The target is an HNH endonuclease: MATNTNKRVATKHIRDGIKSNYSKKDHCEICGTSDSLELHHYHTVSLLLKKYAKENGIPISTDEQVLAMRDDFYKAHWHELVEDTVTLCNGHHVKLHQIYSQEPDLSTASKQRRWVKIQRDRQGGTVEELPTSSGYDMTSLCNLMVEKVSLDRFKV

The starting binder was a 66-residue miniprotein: EEEIIELIDRIAIFMIDYYFAGNSEQFRRLYRIFRQLRREHPEAFREYFADDDFQERLIDEMIEQQ

Here is the predicted structure of the unmutated complex.
């Protein structure tokens, strides 16, 4: 509840100016269901906005200030706002937020993308390859990950 | 070293998955490797969890409950 004077007004103005450009799919990227679909931004929009405003010395405390800057913000961060998203069913979207919080730090975008990819690949029976240079018991790790994919397929 | 960080990330993801699936045996297998990595590569663990205190506390709680 930390960022706006009246219920996230700044984020609402940002969303209202760009949401027609969102590319929400008709299925969950992980499990393929068409039920209860939600668009997820890997870069938390409110945090991205605050970072942009701070870095450029731009005030965003009033509606007029946000409306005056948002087109420049969209141009600077079009990829994060429009393209670097994923469509998830409510169940998988809730799980993602259970792992990375309700407002994930901007540094976790890569972790979130990898989590989604791993969950999707496990639905299809593909096991993501582990790094080969670790020196750890990679055969046991690979066997555990293959076993998990098979079990999740029957439980999901 | 970035390969170790990638390994930490994948192990963390599978540990969380096994925890939510109720599979304590596989969770504990991965935890043993996770613990060895933490002991041997403390700087990689610090880097991996740097700005992600939430995930780190989540995993610590899961470990305590197992």

No binding was measured, and every structure and outcome here is a computational prediction.

## Variant 1: D51G+Q55N

Should the binder carry D51G+Q55N, the prediction went, its affinity would fall sharply. The binder's loop residue D51 had no lasting target contact, while Q55, in its fourth helix, brushed the target's I99, Y100 and K111. The variant could not be placed reliably. Glycine may have loosened the loop, or asparagine may have been too short. Both edits were dropped.

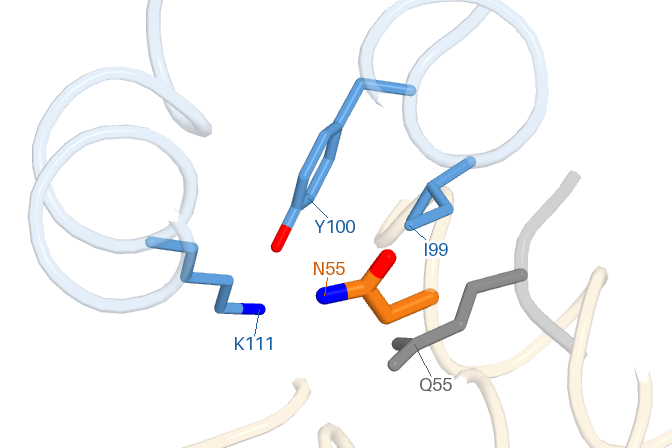
Q55N near target I99, Y100 and K111, with the old side chain gray, the new one orange and target residues blue. The close-ups each come from a single predicted structure, whose polar contacts are dashed; the discussion ignores those that don't recur across predictions.

## Variant 2: E6A+H41D

The E6A+H41D variant was predicted to bind the target better, and it became the best design so far. Neither position, one in the binder's first helix and one in a loop, held a steady target contact before or after. The binder did shift: its R10 gained a hydrogen bond to the backbone of target E128 and touched E129, while its F14 reached E128. Any benefit was presumably indirect.

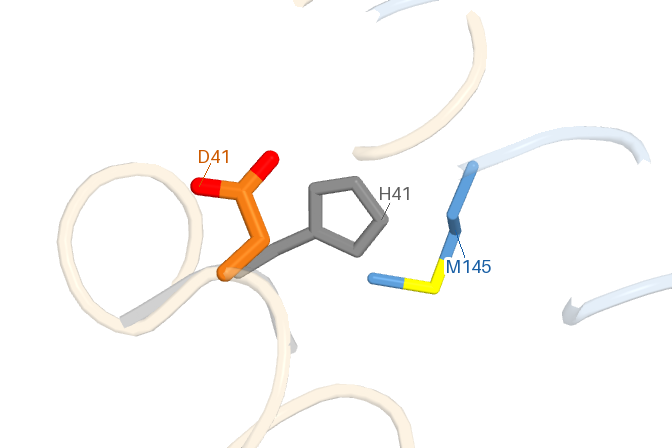
H41D and target M145, with the old binder laid onto the new pose.

## Variant 3: R10K+I33A

With R10K+I33A, the complex was expected to be much less stable. Binder R10 had hydrogen-bonded to the backbone of target E128 and E129, and I33, in the second helix, had rested against target M138. No dependable binding mode remained. Lysine keeps arginine's charge but offers fewer hydrogen bonds, and alanine removes most of a hydrophobic side chain, so either could have mattered. Neither was kept.

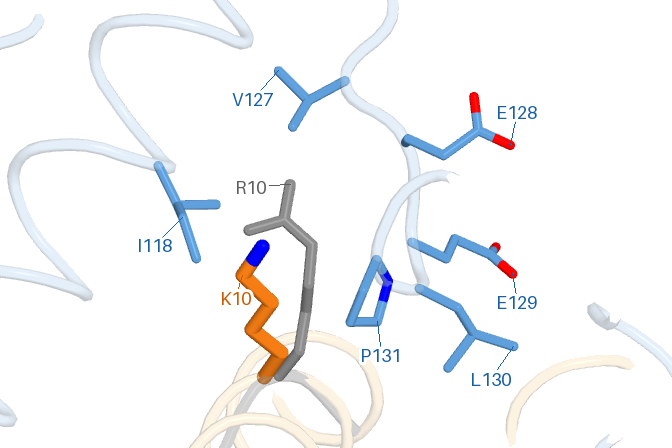
R10K near target I118 and V127 through P131, with the variant laid onto the earlier pose.

## Variant 4: I16M+F54Q

Applied to this binder, I16M+F54Q was predicted to be highly detrimental, and it was discarded. Both residues had leaned on the target's I99: I16 from the first helix, and F54, which also covered Y100 and S101, from the fourth. The variant's position on the target was uncertain. Putting flexible side chains on both sides of I99 may have spoiled the fit.

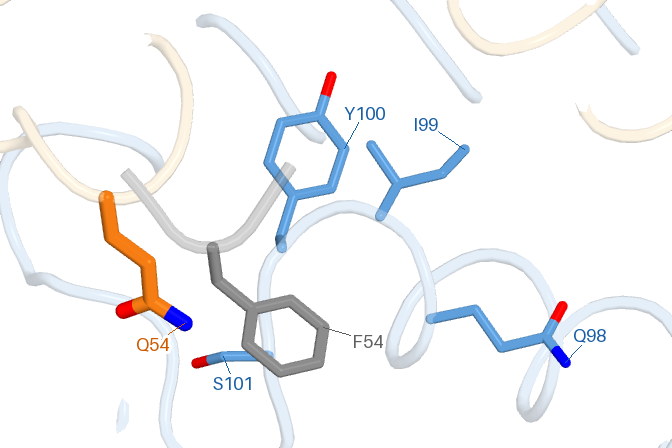
F54Q beside target Q98, I99, Y100 and S101.

## Variant 5: A6E+R10I

The A6E+R10I variant, set against the best design so far, was a stronger predicted binder and took its place. The restored E6 now touched target R114, which alanine had not. I10 also met R114, giving up the arginine's bonds to the E128 and E129 backbone. As the binder shifted, its I11 and F14 left the target's E128 to L130 stretch, and F14 found M138.

Swapping a positive neighbor for a hydrophobic one and adding an acid plausibly suited R114, although the edits' shares could not be separated.

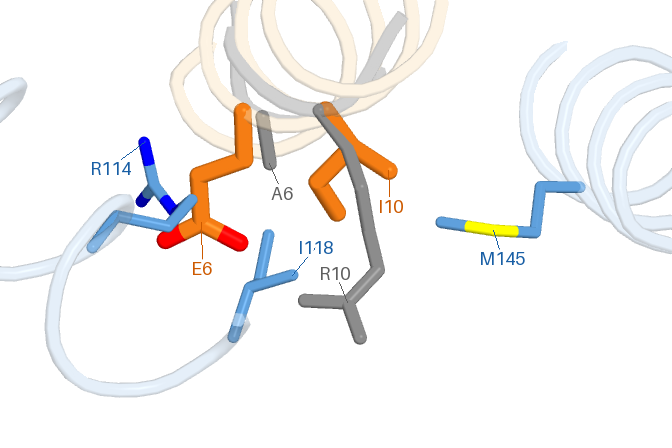
A6E+R10I near target R114, I118 and M145, with the old binder laid onto the new pose.

## Variant 6: E3W+L7K

Adding E3W+L7K was predicted to cut affinity steeply. At the start of the first helix, binder E3 had only grazed target V149, while L7 lay against M145. The variant found no convincing placement and was set aside. A charged lysine is a poor partner for methionine, which makes L7K a suspect, though the bulky tryptophan could also have interfered.

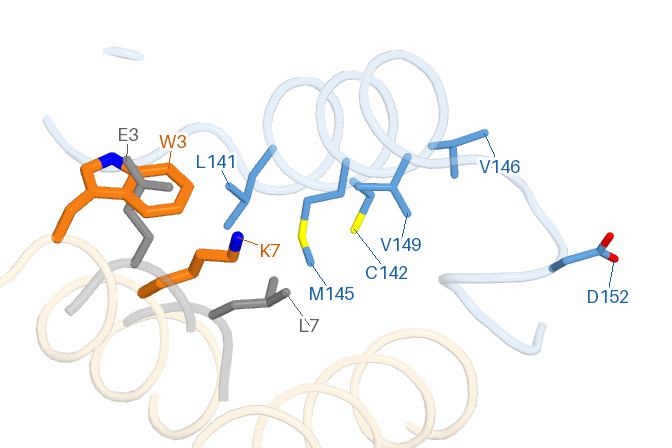
E3W+L7K near target L141, C142, M145, V146, V149 and D152.

## Variant 7: D9E+D17A

The D9E+D17A variant was expected to bind far worse and was not retained. Both aspartates sat on the binder's first helix. D9 had formed a salt bridge with target R114, while D17 paired with R122 and hydrogen-bonded to Q119. The new complex could not be modelled with confidence. Alanine can make neither of D17's interactions, and the longer glutamate may have misplaced the charge at position 9.

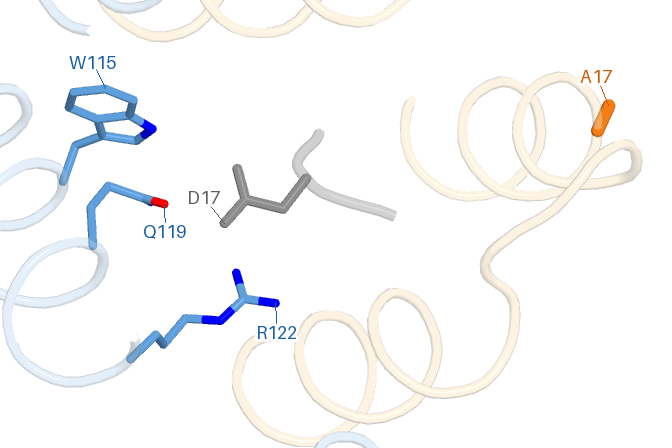
D17A near target W115, Q119 and R122, with the variant laid onto the earlier pose.

## Variant 8: L7F+F14L

With L7F+F14L in the binder, the modelled complex was about as stable as before. F7 extended leucine's contact with target M145 to C142 and V146. Farther along the helix, F14 had lain against I118, R122 and M138, whereas L14 only skimmed I118 and M138. Binder E3 also gained a salt bridge with target K148. Gains and losses may have cancelled, and the best design so far stood.

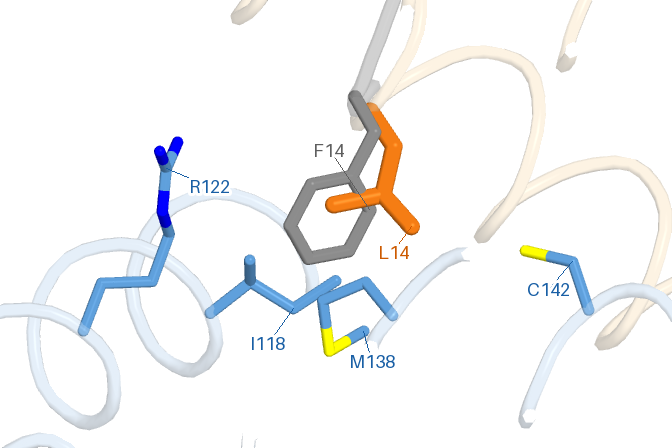
F14L near target I118, R122, M138 and C142.

## Variant 9: E6P+L7P

E6P+L7P was predicted to be severely detrimental to binding and was rejected. The prolines still touched the same target residues, R114 and M145. The binder moved, however: its I5 reached target I118, I13 lost R114, and Q55 lost a hydrogen bond to K111. Proline cannot donate a backbone hydrogen bond, so two in a row likely distorted the first helix.

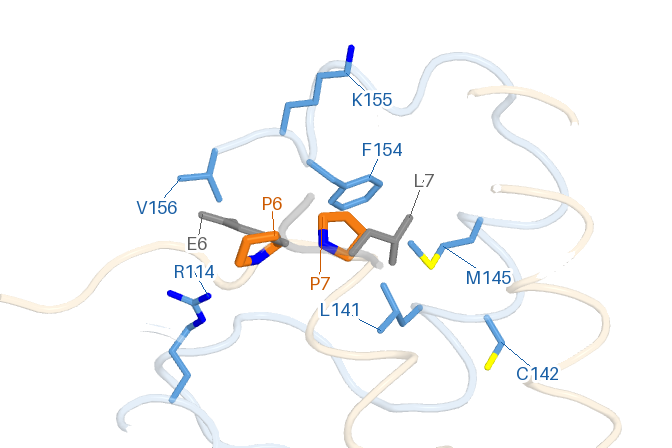
E6P+L7P near target R114, L141, C142, M145 and F154 through V156.

## Variant 10: I13F+I16V

Compared with the best design so far, I13F+I16V gave a much weaker predicted binder and went no further. F13 kept isoleucine's partners, target R114, W115 and I118, and V16 still met I99. Elsewhere, binder F20 gained I99 and Y48 a hydrogen bond to K111, but E6 and D9 lost packing against R114, as did F14 against R122. The larger ring may have wedged the helix outward, though these contacts do not fully explain so large a drop.

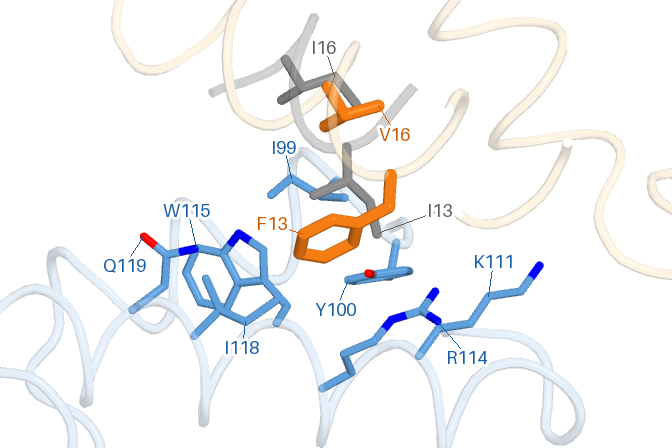
I13F+I16V among target I99, Y100, K111, R114, W115, I118 and Q119.

## Variant 11: F14L+F54N

Should the binder carry F14L+F54N, its affinity was expected to rise, and this became the best design so far. L14 only lightly touched target I118 and R122. N54 traded phenylalanine's broad contact for hydrogen bonds to the backbone of target Q98 and I99, while staying against S101. Next door, binder Q55 gained a backbone-to-backbone hydrogen bond with I99 and settled against Y100.

Asparagine's short amide seems well matched to this exposed backbone. The longer glutamine had fared badly here, but alongside I16M, and neither F54N nor F14L was tried alone.

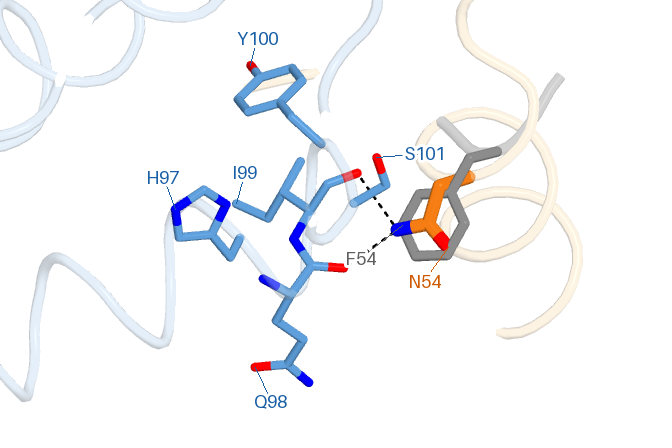
F54N beside target H97, Q98, I99, Y100 and S101.

## Variant 12: E40G+Q55G

The E40G+Q55G variant was predicted to bind much worse, so both edits were dropped. Binder E40, in the second helix, had no persistent target contact. Q55 had been bonding to the backbone of target I99, lying against I99 and Y100, and hydrogen-bonding to K111. No trustworthy pose emerged. Losing that side chain is a likely cause, although glycine could also have destabilized either helix.

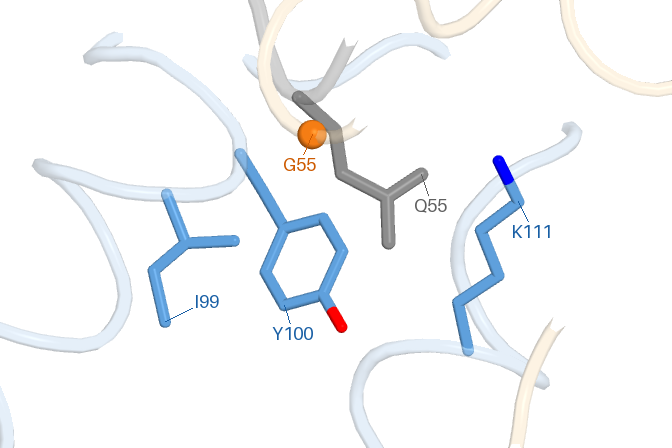
Q55G near target I99, Y100 and K111, with the variant laid onto the earlier pose.

## Variant 13: E3D+R29I

Assuming the binder acquired E3D+R29I, the computed complex was roughly as stable as before. D3 exchanged contact with target K148 for a salt bridge to R153. In the second helix, R29 had touched target M138, whereas I29 met L130 and T132. The binder shifted, bringing its Y18 and Q26 to target E129 and letting Q26 bond to the L130 backbone. The new contacts brought no clear advantage, and the edits were not kept.

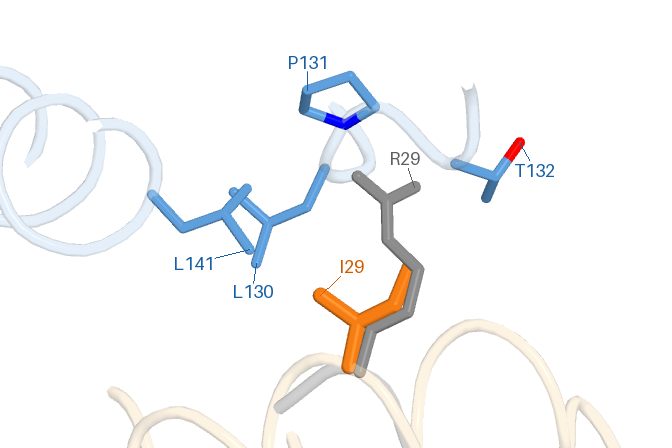
R29I near target L130, P131, T132 and L141, with the old binder laid onto the new pose.

## Variant 14: E6Y+D9W

In this binder, E6Y+D9W was predicted to harm binding greatly and was abandoned. Both acids had formed salt bridges with target R114, and D9 also touched K111. The variant had no well-defined position on the target. Aromatic rings can stack on arginine, but here they probably could not make up for the lost charges, and they may have crowded the site.

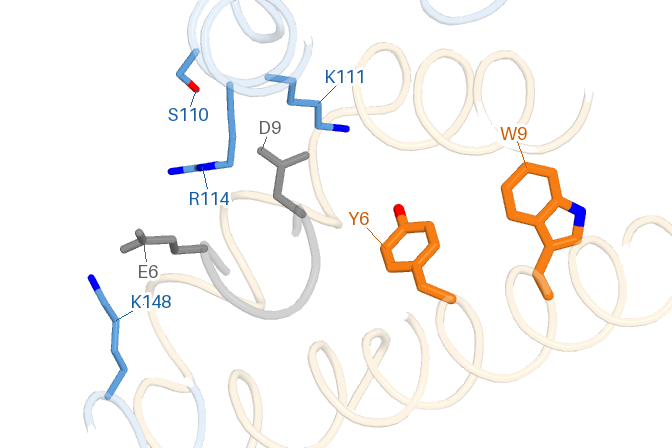
E6Y+D9W near target S110, K111, R114 and K148, with the variant laid onto the earlier pose.

## Variant 15: E3K+R29N

The E3K+R29N variant was a roughly equivalent binder in the prediction, leaving the best design so far in place. Binder E3 and R29 had touched target K148 and M138, and neither replacement kept a steady contact. Binder E6 also lost its salt bridge with R114. These interactions appeared to be dispensable.

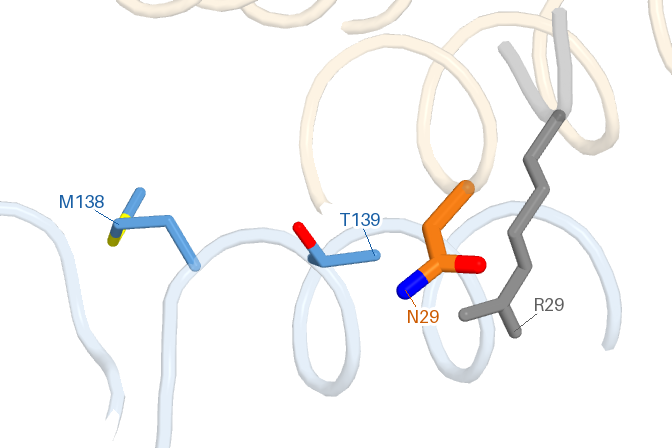
R29N near target M138 and T139.

## Variant 16: E3K+I10P

With E3K+I10P, predicted affinity fell a long way, and the edits were discarded. K3 stayed against target K148. I10 had lightly touched R114, L141 and L144, while P10 sat against Y136 and L141. The binder shifted, its D9 turning toward Y136, and both E6 and D9 lost contact with R114. Since E3K had been tolerated in the previous variant, a helix disrupted by proline is the likelier explanation.

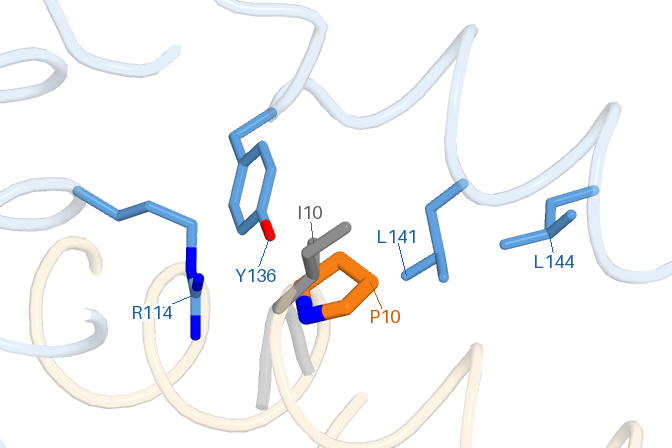
I10P near target R114, Y136, L141 and L144.

## The best design

Variant 11 was the best overall, and it was predicted to bind far better than the starting design, with a confidently modelled interface. It carried R10I+F14L+H41D+F54N, position 6 having returned to glutamate.

Its sequence was: EEEIIELIDIIAILMIDYYFAGNSEQFRRLYRIFRQLRREDPEAFREYFADDDNQERLIDEMIEQQ

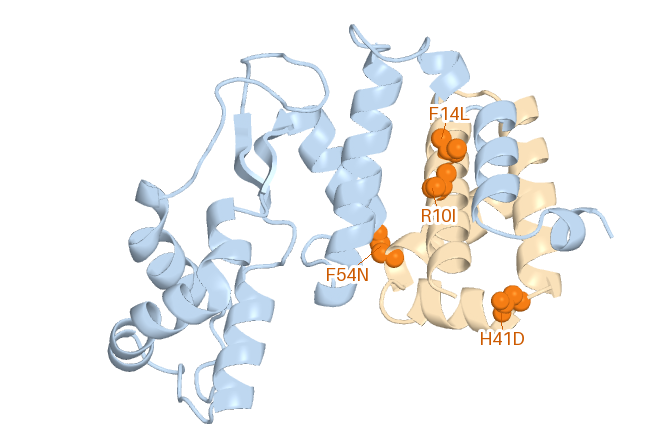
The whole final complex, with the target pale blue, the binder pale orange and side chains that differ from the start as orange spheres.

## What this target wants

The predictions favor a binder whose first helix presents acids to the target's arginines: D9, supported by E6, at R114, and D17 at R122 and Q119. Between them they favor aliphatic side chains, with I10 near R114, I13 against W115 and I118, and I16 against I99. The target's M138, L141 and M145 suit hydrophobic partners, supplied by binder L7, I11, L30 and I33.

Around target Q98 to S101, the favored side chains are amides, with binder N54 bonding to the backbone and Q55 also reaching K111. Binder Y48 and D52 add further contacts with K111. Positions 3 and 29 appear permissive, and position 14 can take leucine in place of phenylalanine.

Because the edits came in pairs, individual blame remains uncertain. Still, the predictions argue against prolines in the first helix, a charge at position 7, aromatics at 6 and 9, extra bulk at 13, losing the acid at 17, and shortening the side chains at 33 or 55.